Biochemist: How does a small helical binder grip a surface crowded with carboxylates, with basic and hydrophobic side chains scattered among them? That is the problem at this site on YtkD, a putative 8-oxo-dGTP diphosphatase from Jeotgalicoccus.

The target sequence is: MKTFTDFEGRRVTLENSYVENTKHVLIIPKFNGQFLLTKHKERGVEFPGGKVDEGESLVEGAQRELYEETGGLVGNLHFVGTYTVHDDEETFSKAAFCCNIERLDELKHYYETHGPMLVDDIDDIADDDKSLLLKDDCIVYLYNEVRENGCQ

The starting binder, 69 residues long, is: MTLLESLARLLKRRYRRTSGGDPERAEDYRDQARTILEIKLRERTGEGSIPDDEFDRVFAAAAEAVAAE

Structural biologist: Every structure and effect here is computed, by comparing modelled interfaces, rather than measured. Each mutant is judged against the parent sequence, the best binder so far.

Biochemist: Binder Arg14, in helix 1, forms salt bridges with target Asp53 and Glu68 but lies against Arg64. Is it true that R14Q would leave predicted binding unaffected?

Structural biologist: Yes, essentially unaffected, so the parent stays. Gln14 only grazes those three. Losing the repulsion may offset losing the bridges.

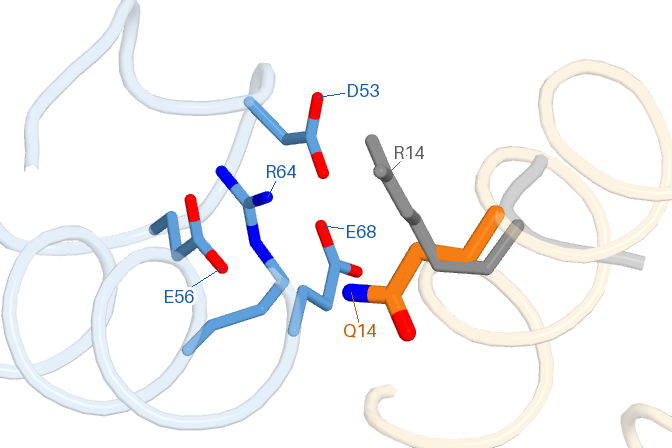
R14Q near target Asp53, Arg64 and Glu68, with the old side chain gray, the new orange and target residues blue. The close-ups each come from a single predicted structure, whose polar contacts are dashed; only those that persist from model to model count as bonds in the text.

Biochemist: Binder Ile39, in helix 2, rests on target Gln63, Tyr67 and Leu73. With I39L, is modelled binding tightened or loosened?

Structural biologist: Tightened, by the look of it, and I39L enters the parent sequence. Leu39 keeps only Leu73, so the contacts don't explain the gain. Leucine may fit better or favor the helix.

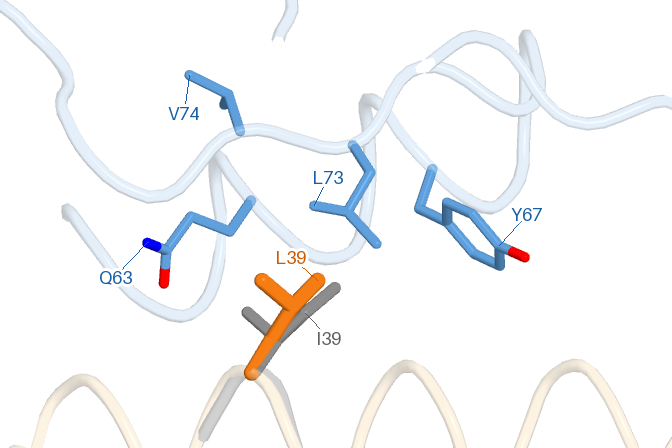
I39L beside target Gln63, Tyr67 and Leu73.

Biochemist: Binder Arg44 pairs with target Glu60 and hydrogen-bonds to the Gly55 backbone. Would you expect R44G to loosen the hold?

Structural biologist: Yes, the predicted hold loosens greatly. Gly44 makes no lasting contact, and neighboring Glu43 leaves target Val59 and Glu60. The arginine probably anchors this end of helix 2.

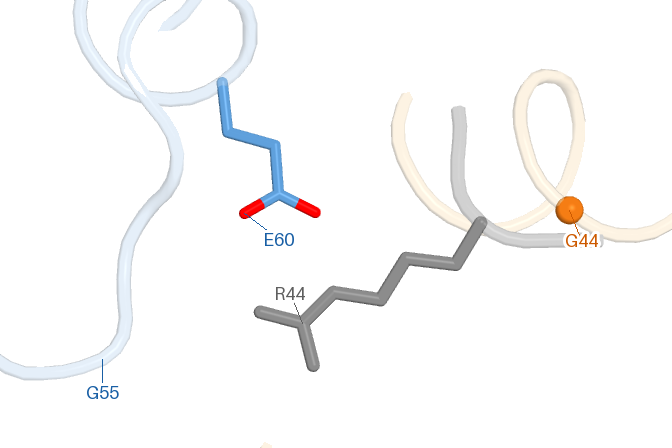
R44G beside target Gly55 and Glu60.

Biochemist: Binder Arg14 still has its two bridges, and Tyr29 lies on target Tyr111. Would R14E/Y29W leave binding unaffected?

Structural biologist: No, predicted binding drops. Glu14 pairs with target Arg64 but crowds Asp53, while Trp29 stays on Tyr111. Repulsion is plausible, though neither mutation is isolated.

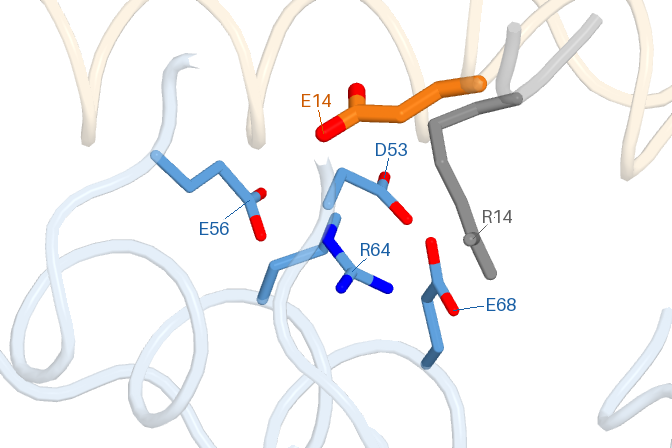
R14E near target Asp53, Arg64 and Glu68.

Biochemist: Binder Arg42 bridges to target Glu102, and Glu43 touches Val59 and Glu60. Does R42M/E43P tighten or loosen binding?

Structural biologist: It loosens sharply in the prediction, which finds no reliable placement for the binder. Methionine cannot form the salt bridge and proline disrupts helices, so either could contribute.

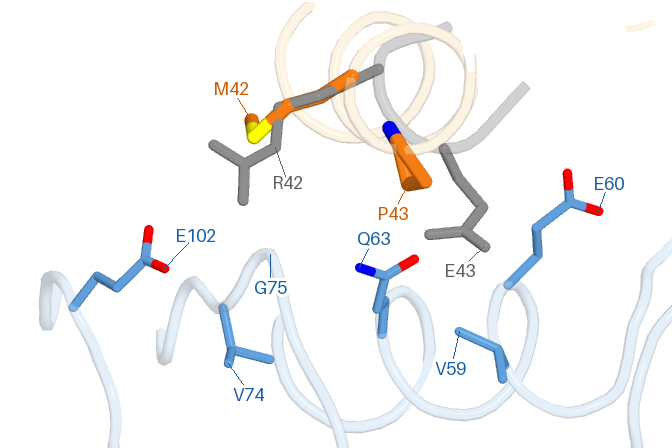
R42M/E43P near target Val59, Glu60 and Glu102.

Biochemist: Would you expect R42I alone, at that Glu102 bridge, to loosen the hold?

Structural biologist: Yes, the modelled hold loosens. Ile42 finds no steady partner, suggesting that hydrophobic bulk cannot replace the charge pair.

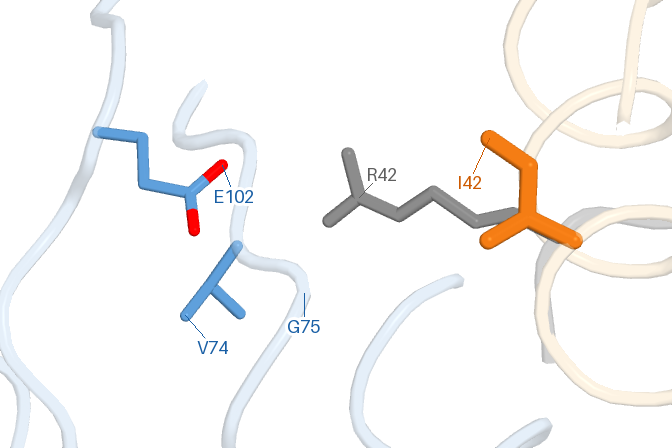
R42I near target Val74, Gly75 and Glu102.

Biochemist: Binder Leu39 sits on target Leu73. Is it true that L39F would leave binding unaffected?

Structural biologist: No, predicted binding falls steeply, and the docking becomes uncertain. The ring is probably too large for the space.

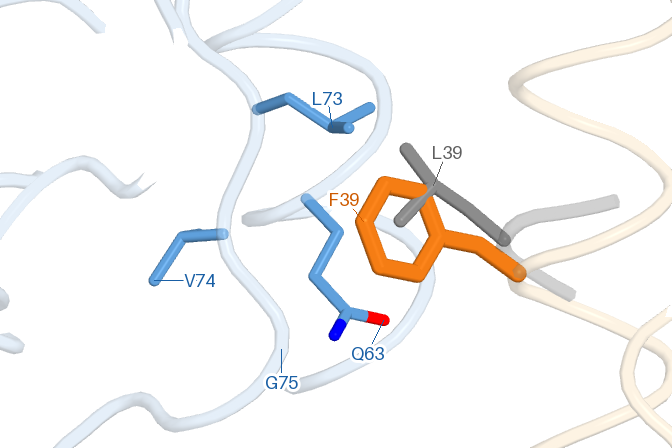
L39F beside target Gln63 and Leu73.

Biochemist: Binder Arg13 now skims target Asp53 and Glu54, while Ile36 lies against Arg64, Tyr67 and Glu68. With R13E/I36L, is binding tightened or loosened?

Structural biologist: Seemingly neither, in the model, so the parent stands. Leu36 keeps the same partners and Glu13 hardly reaches Asp53. Both changes look tolerated here, unless they cancel.

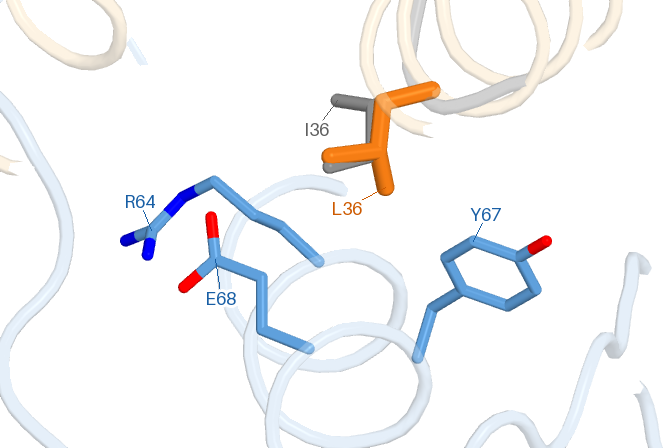
I36L against target Arg64, Tyr67 and Glu68.

Biochemist: Binder Leu10 brushes target Glu54 and Glu56, and Arg44 holds Gly55 and Glu60. Would you expect L10M/R44E to loosen the grip?

Structural biologist: Yes, it is predicted to loosen. Met10 merely grazes target Arg64, while Glu44 loses the backbone hydrogen bond and faces Glu60 with like charge. I suspect the reversal, given R44G, but the pair cannot prove it.

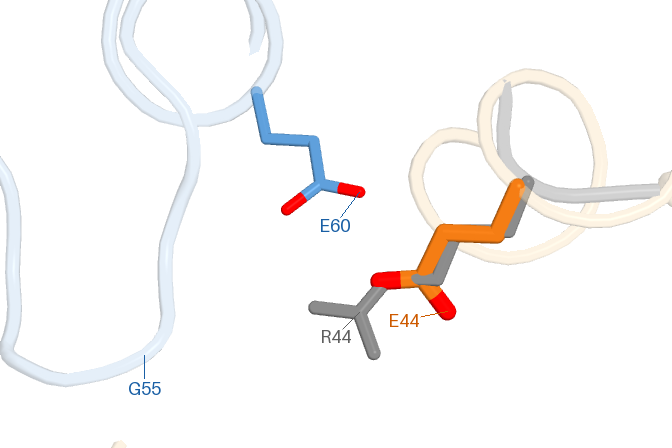
R44E beside target Gly55 and Glu60.

Biochemist: Back to binder Arg14, among target Asp53, Arg64 and Glu68. Would R14H leave binding unaffected?

Structural biologist: No, predicted binding rises, and R14H joins the parent sequence. His14 scarcely touches Glu68, but binder Arg17 now bridges to it and contacts target Tyr111. That rearrangement may be the benefit, since removing the charge with glutamine is not enough.

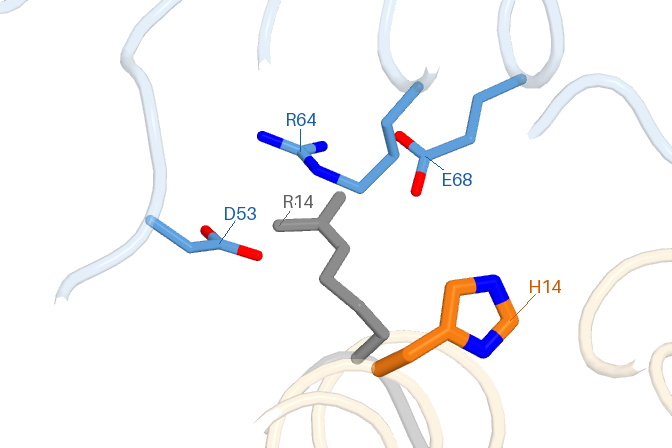
R14H near target Asp53, Arg64 and Glu68.

Biochemist: Binder Glu43 leans on target Glu60. With E43S, is binding tightened or loosened?

Structural biologist: Apparently neither, by the prediction, and we keep the parent. Ser43 lightly touches target Glu60 and Gln63, so the glutamate side chain seems dispensable.

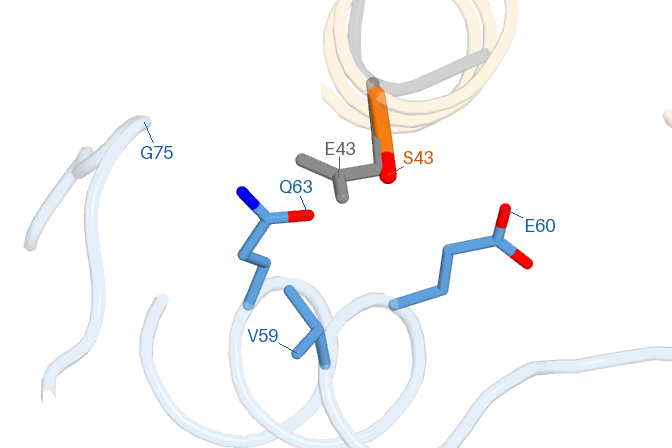
E43S near target Glu60 and Gln63.

Biochemist: Binder Tyr29 now contacts target His109, with Glu43 still on Glu60. Would you expect Y29R/E43G to loosen the hold?

Structural biologist: Yes, severely in the model, leaving no trustworthy binding geometry. Lost aromatic packing, a helix weakened by glycine, or both could be responsible.

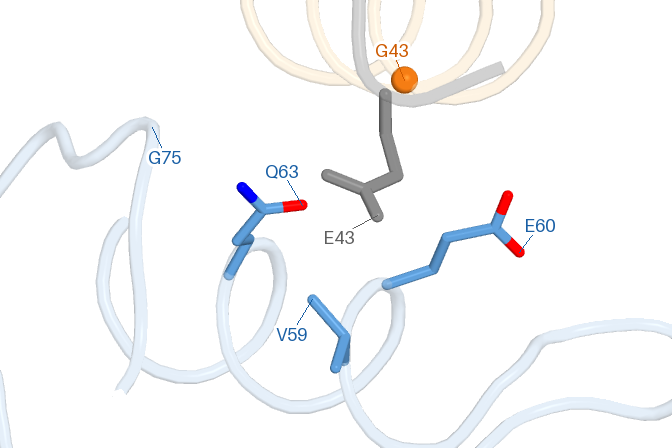
E43G near target Val59, Glu60 and Gln63.

Biochemist: Binder Asp28 hydrogen-bonds to target His109. Is it true that D28L would leave binding unaffected?

Structural biologist: No, computed binding drops. Leu28 only skims target Lys108, and binder Gln32 slips off Tyr67. A polar partner probably suits this loop better.

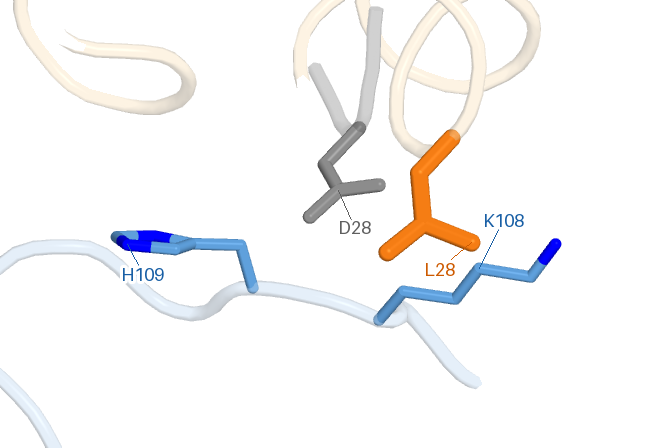
D28L beside target Lys108 and His109.

Biochemist: Binder Gln32 rests on target Tyr67 and hydrogen-bonds to the His109 backbone. Does Q32T tighten or loosen binding?

Structural biologist: It tightens predicted binding and is carried forward. Thr32 keeps Tyr67 and gives up the hydrogen bond, while binder Thr18 reaches target His109 and Tyr29 regains Tyr111. Perhaps the shorter side chain lets both helices settle against that loop.

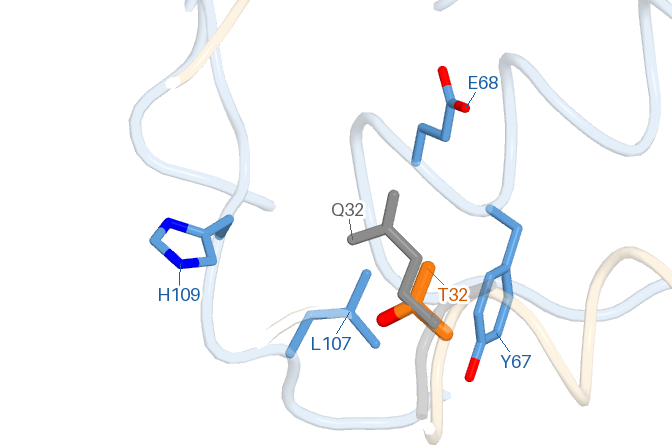
Q32T near target Tyr67, Leu107 and His109.

Biochemist: Binder Arg17 bridges to target Glu68 and Glu112 and lies along Tyr111. Would you expect R17I to loosen the hold?

Structural biologist: Yes, the predicted loss is large. Ile17 retains Tyr111 but neither bridge, which suggests that the charge matters.

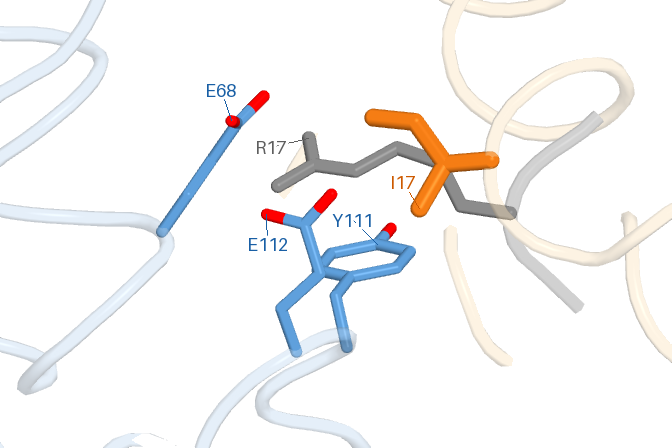
R17I near target Glu68, Tyr111 and Glu112.

Biochemist: Binder Arg42 still pairs with target Glu102. Would R42A leave binding unaffected?

Structural biologist: No, modelled binding drops. Ala42 has no persistent contact. Small and bulky replacements both lose ground, pointing to the missing salt bridge.

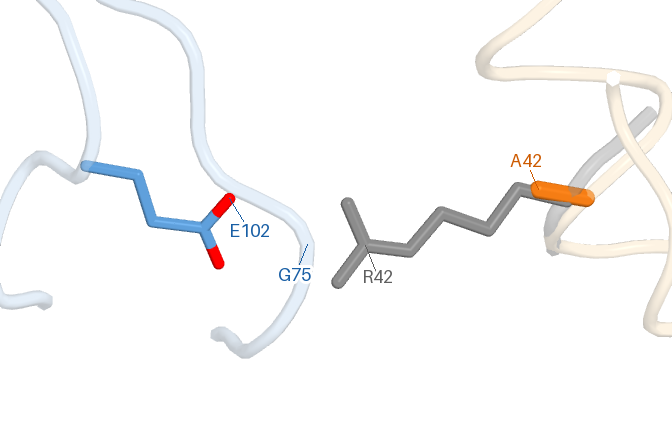
R42A near target Gly75 and Glu102.

Biochemist: Binder Leu39 remains on target Leu73. With L39V, is binding tightened or loosened?

Structural biologist: Loosened, going by the prediction. Val39 touches target Gln63 and Leu73, but binder Arg42 loses Glu102. Valine, like isoleucine, branches next to the backbone, which may seat the helix less well.

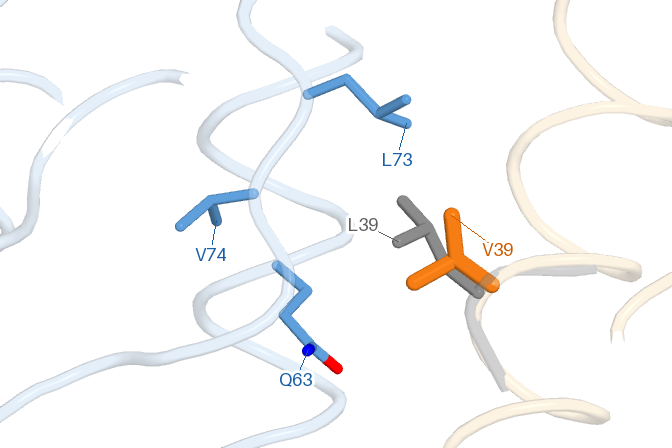
L39V beside target Gln63 and Leu73.

Biochemist: In this parent, binder Arg13 bridges to target Asp53 and Glu68, close to Arg64. Would you expect R13K to loosen the hold?

Structural biologist: Yes, the computed hold loosens. Lys13 keeps only Asp53, and binder Arg17 loses target Glu112. Lysine may span two acids less readily. That would be specific to this arrangement, since R13E/I36L is tolerated when Arg13 is hardly engaged.

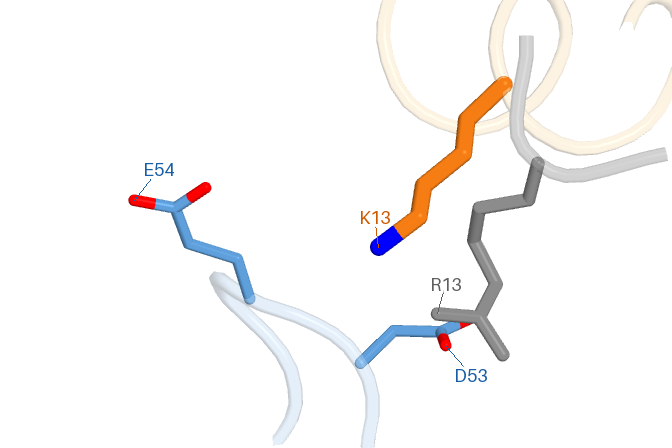
R13K near target Asp53 and Glu54, with the old binder overlaid on the new pose.

Biochemist: Binder Ser19 and Arg25 have no steady contact with the target. Is it true that S19T/R25L would leave binding unaffected?

Structural biologist: No, predicted binding rises, and both are kept. Leu25 packs against target His109 and Tyr111, while Thr19 stays unengaged. Binder Leu10 settles on target Gly55 and Glu56, and Arg13 trades its bridges for contact with Glu54. Covering the two rings plausibly helps, but neither mutation is tested alone.

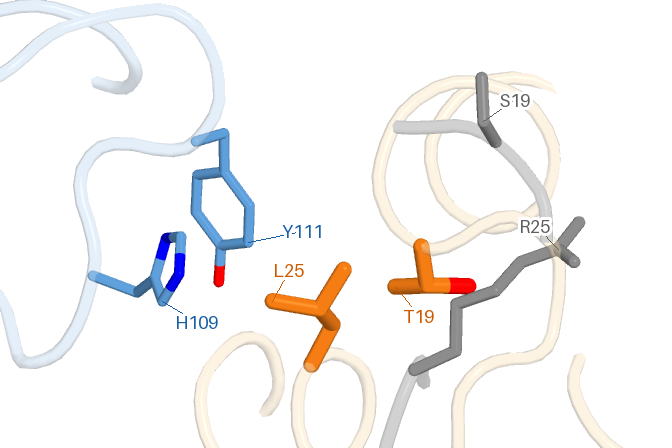
S19T/R25L with target His109 and Tyr111, the old binder overlaid on the new pose.

Biochemist: Which design comes out best overall?

Structural biologist: That one, carrying R14H/S19T/R25L/Q32T/I39L. Its interface is modelled with confidence, and its predicted binding is far better than at the start.

Its sequence is: MTLLESLARLLKRHYRRTTGGDPELAEDYRDTARTILELKLRERTGEGSIPDDEFDRVFAAAAEAVAAE

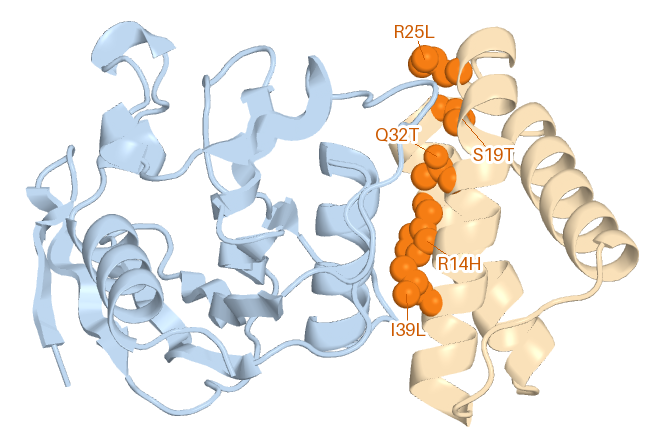
The final complex, target pale blue and binder pale orange, with side chains that differ from the start as orange spheres.

Biochemist: So what does this target want from a binder?

Structural biologist: The predictions favor arginines that reach its acids. Binder Arg44 holds target Glu60 and the Gly55 backbone, Arg42 holds Glu102, and Arg17 ends up paired with Asp53. Position 13 does better with arginine than lysine. At 14, close to target Arg64, they favor histidine, which in the final model hydrogen-bonds to Asp53 and Glu56.

Along helix 2, they favor a close fit: binder Leu39 on target Leu73, compact Thr32 on Tyr67, and probably Leu25 on His109 and Tyr111. Position 28 prefers aspartate to leucine, while 43 tolerates serine.

They argue against removing the charge at binder positions 17, 42 or 44, and against phenylalanine or valine at 39. Glutamate at 14 or 44, and proline or glycine at 43, also look risky, though that evidence comes only from double mutants.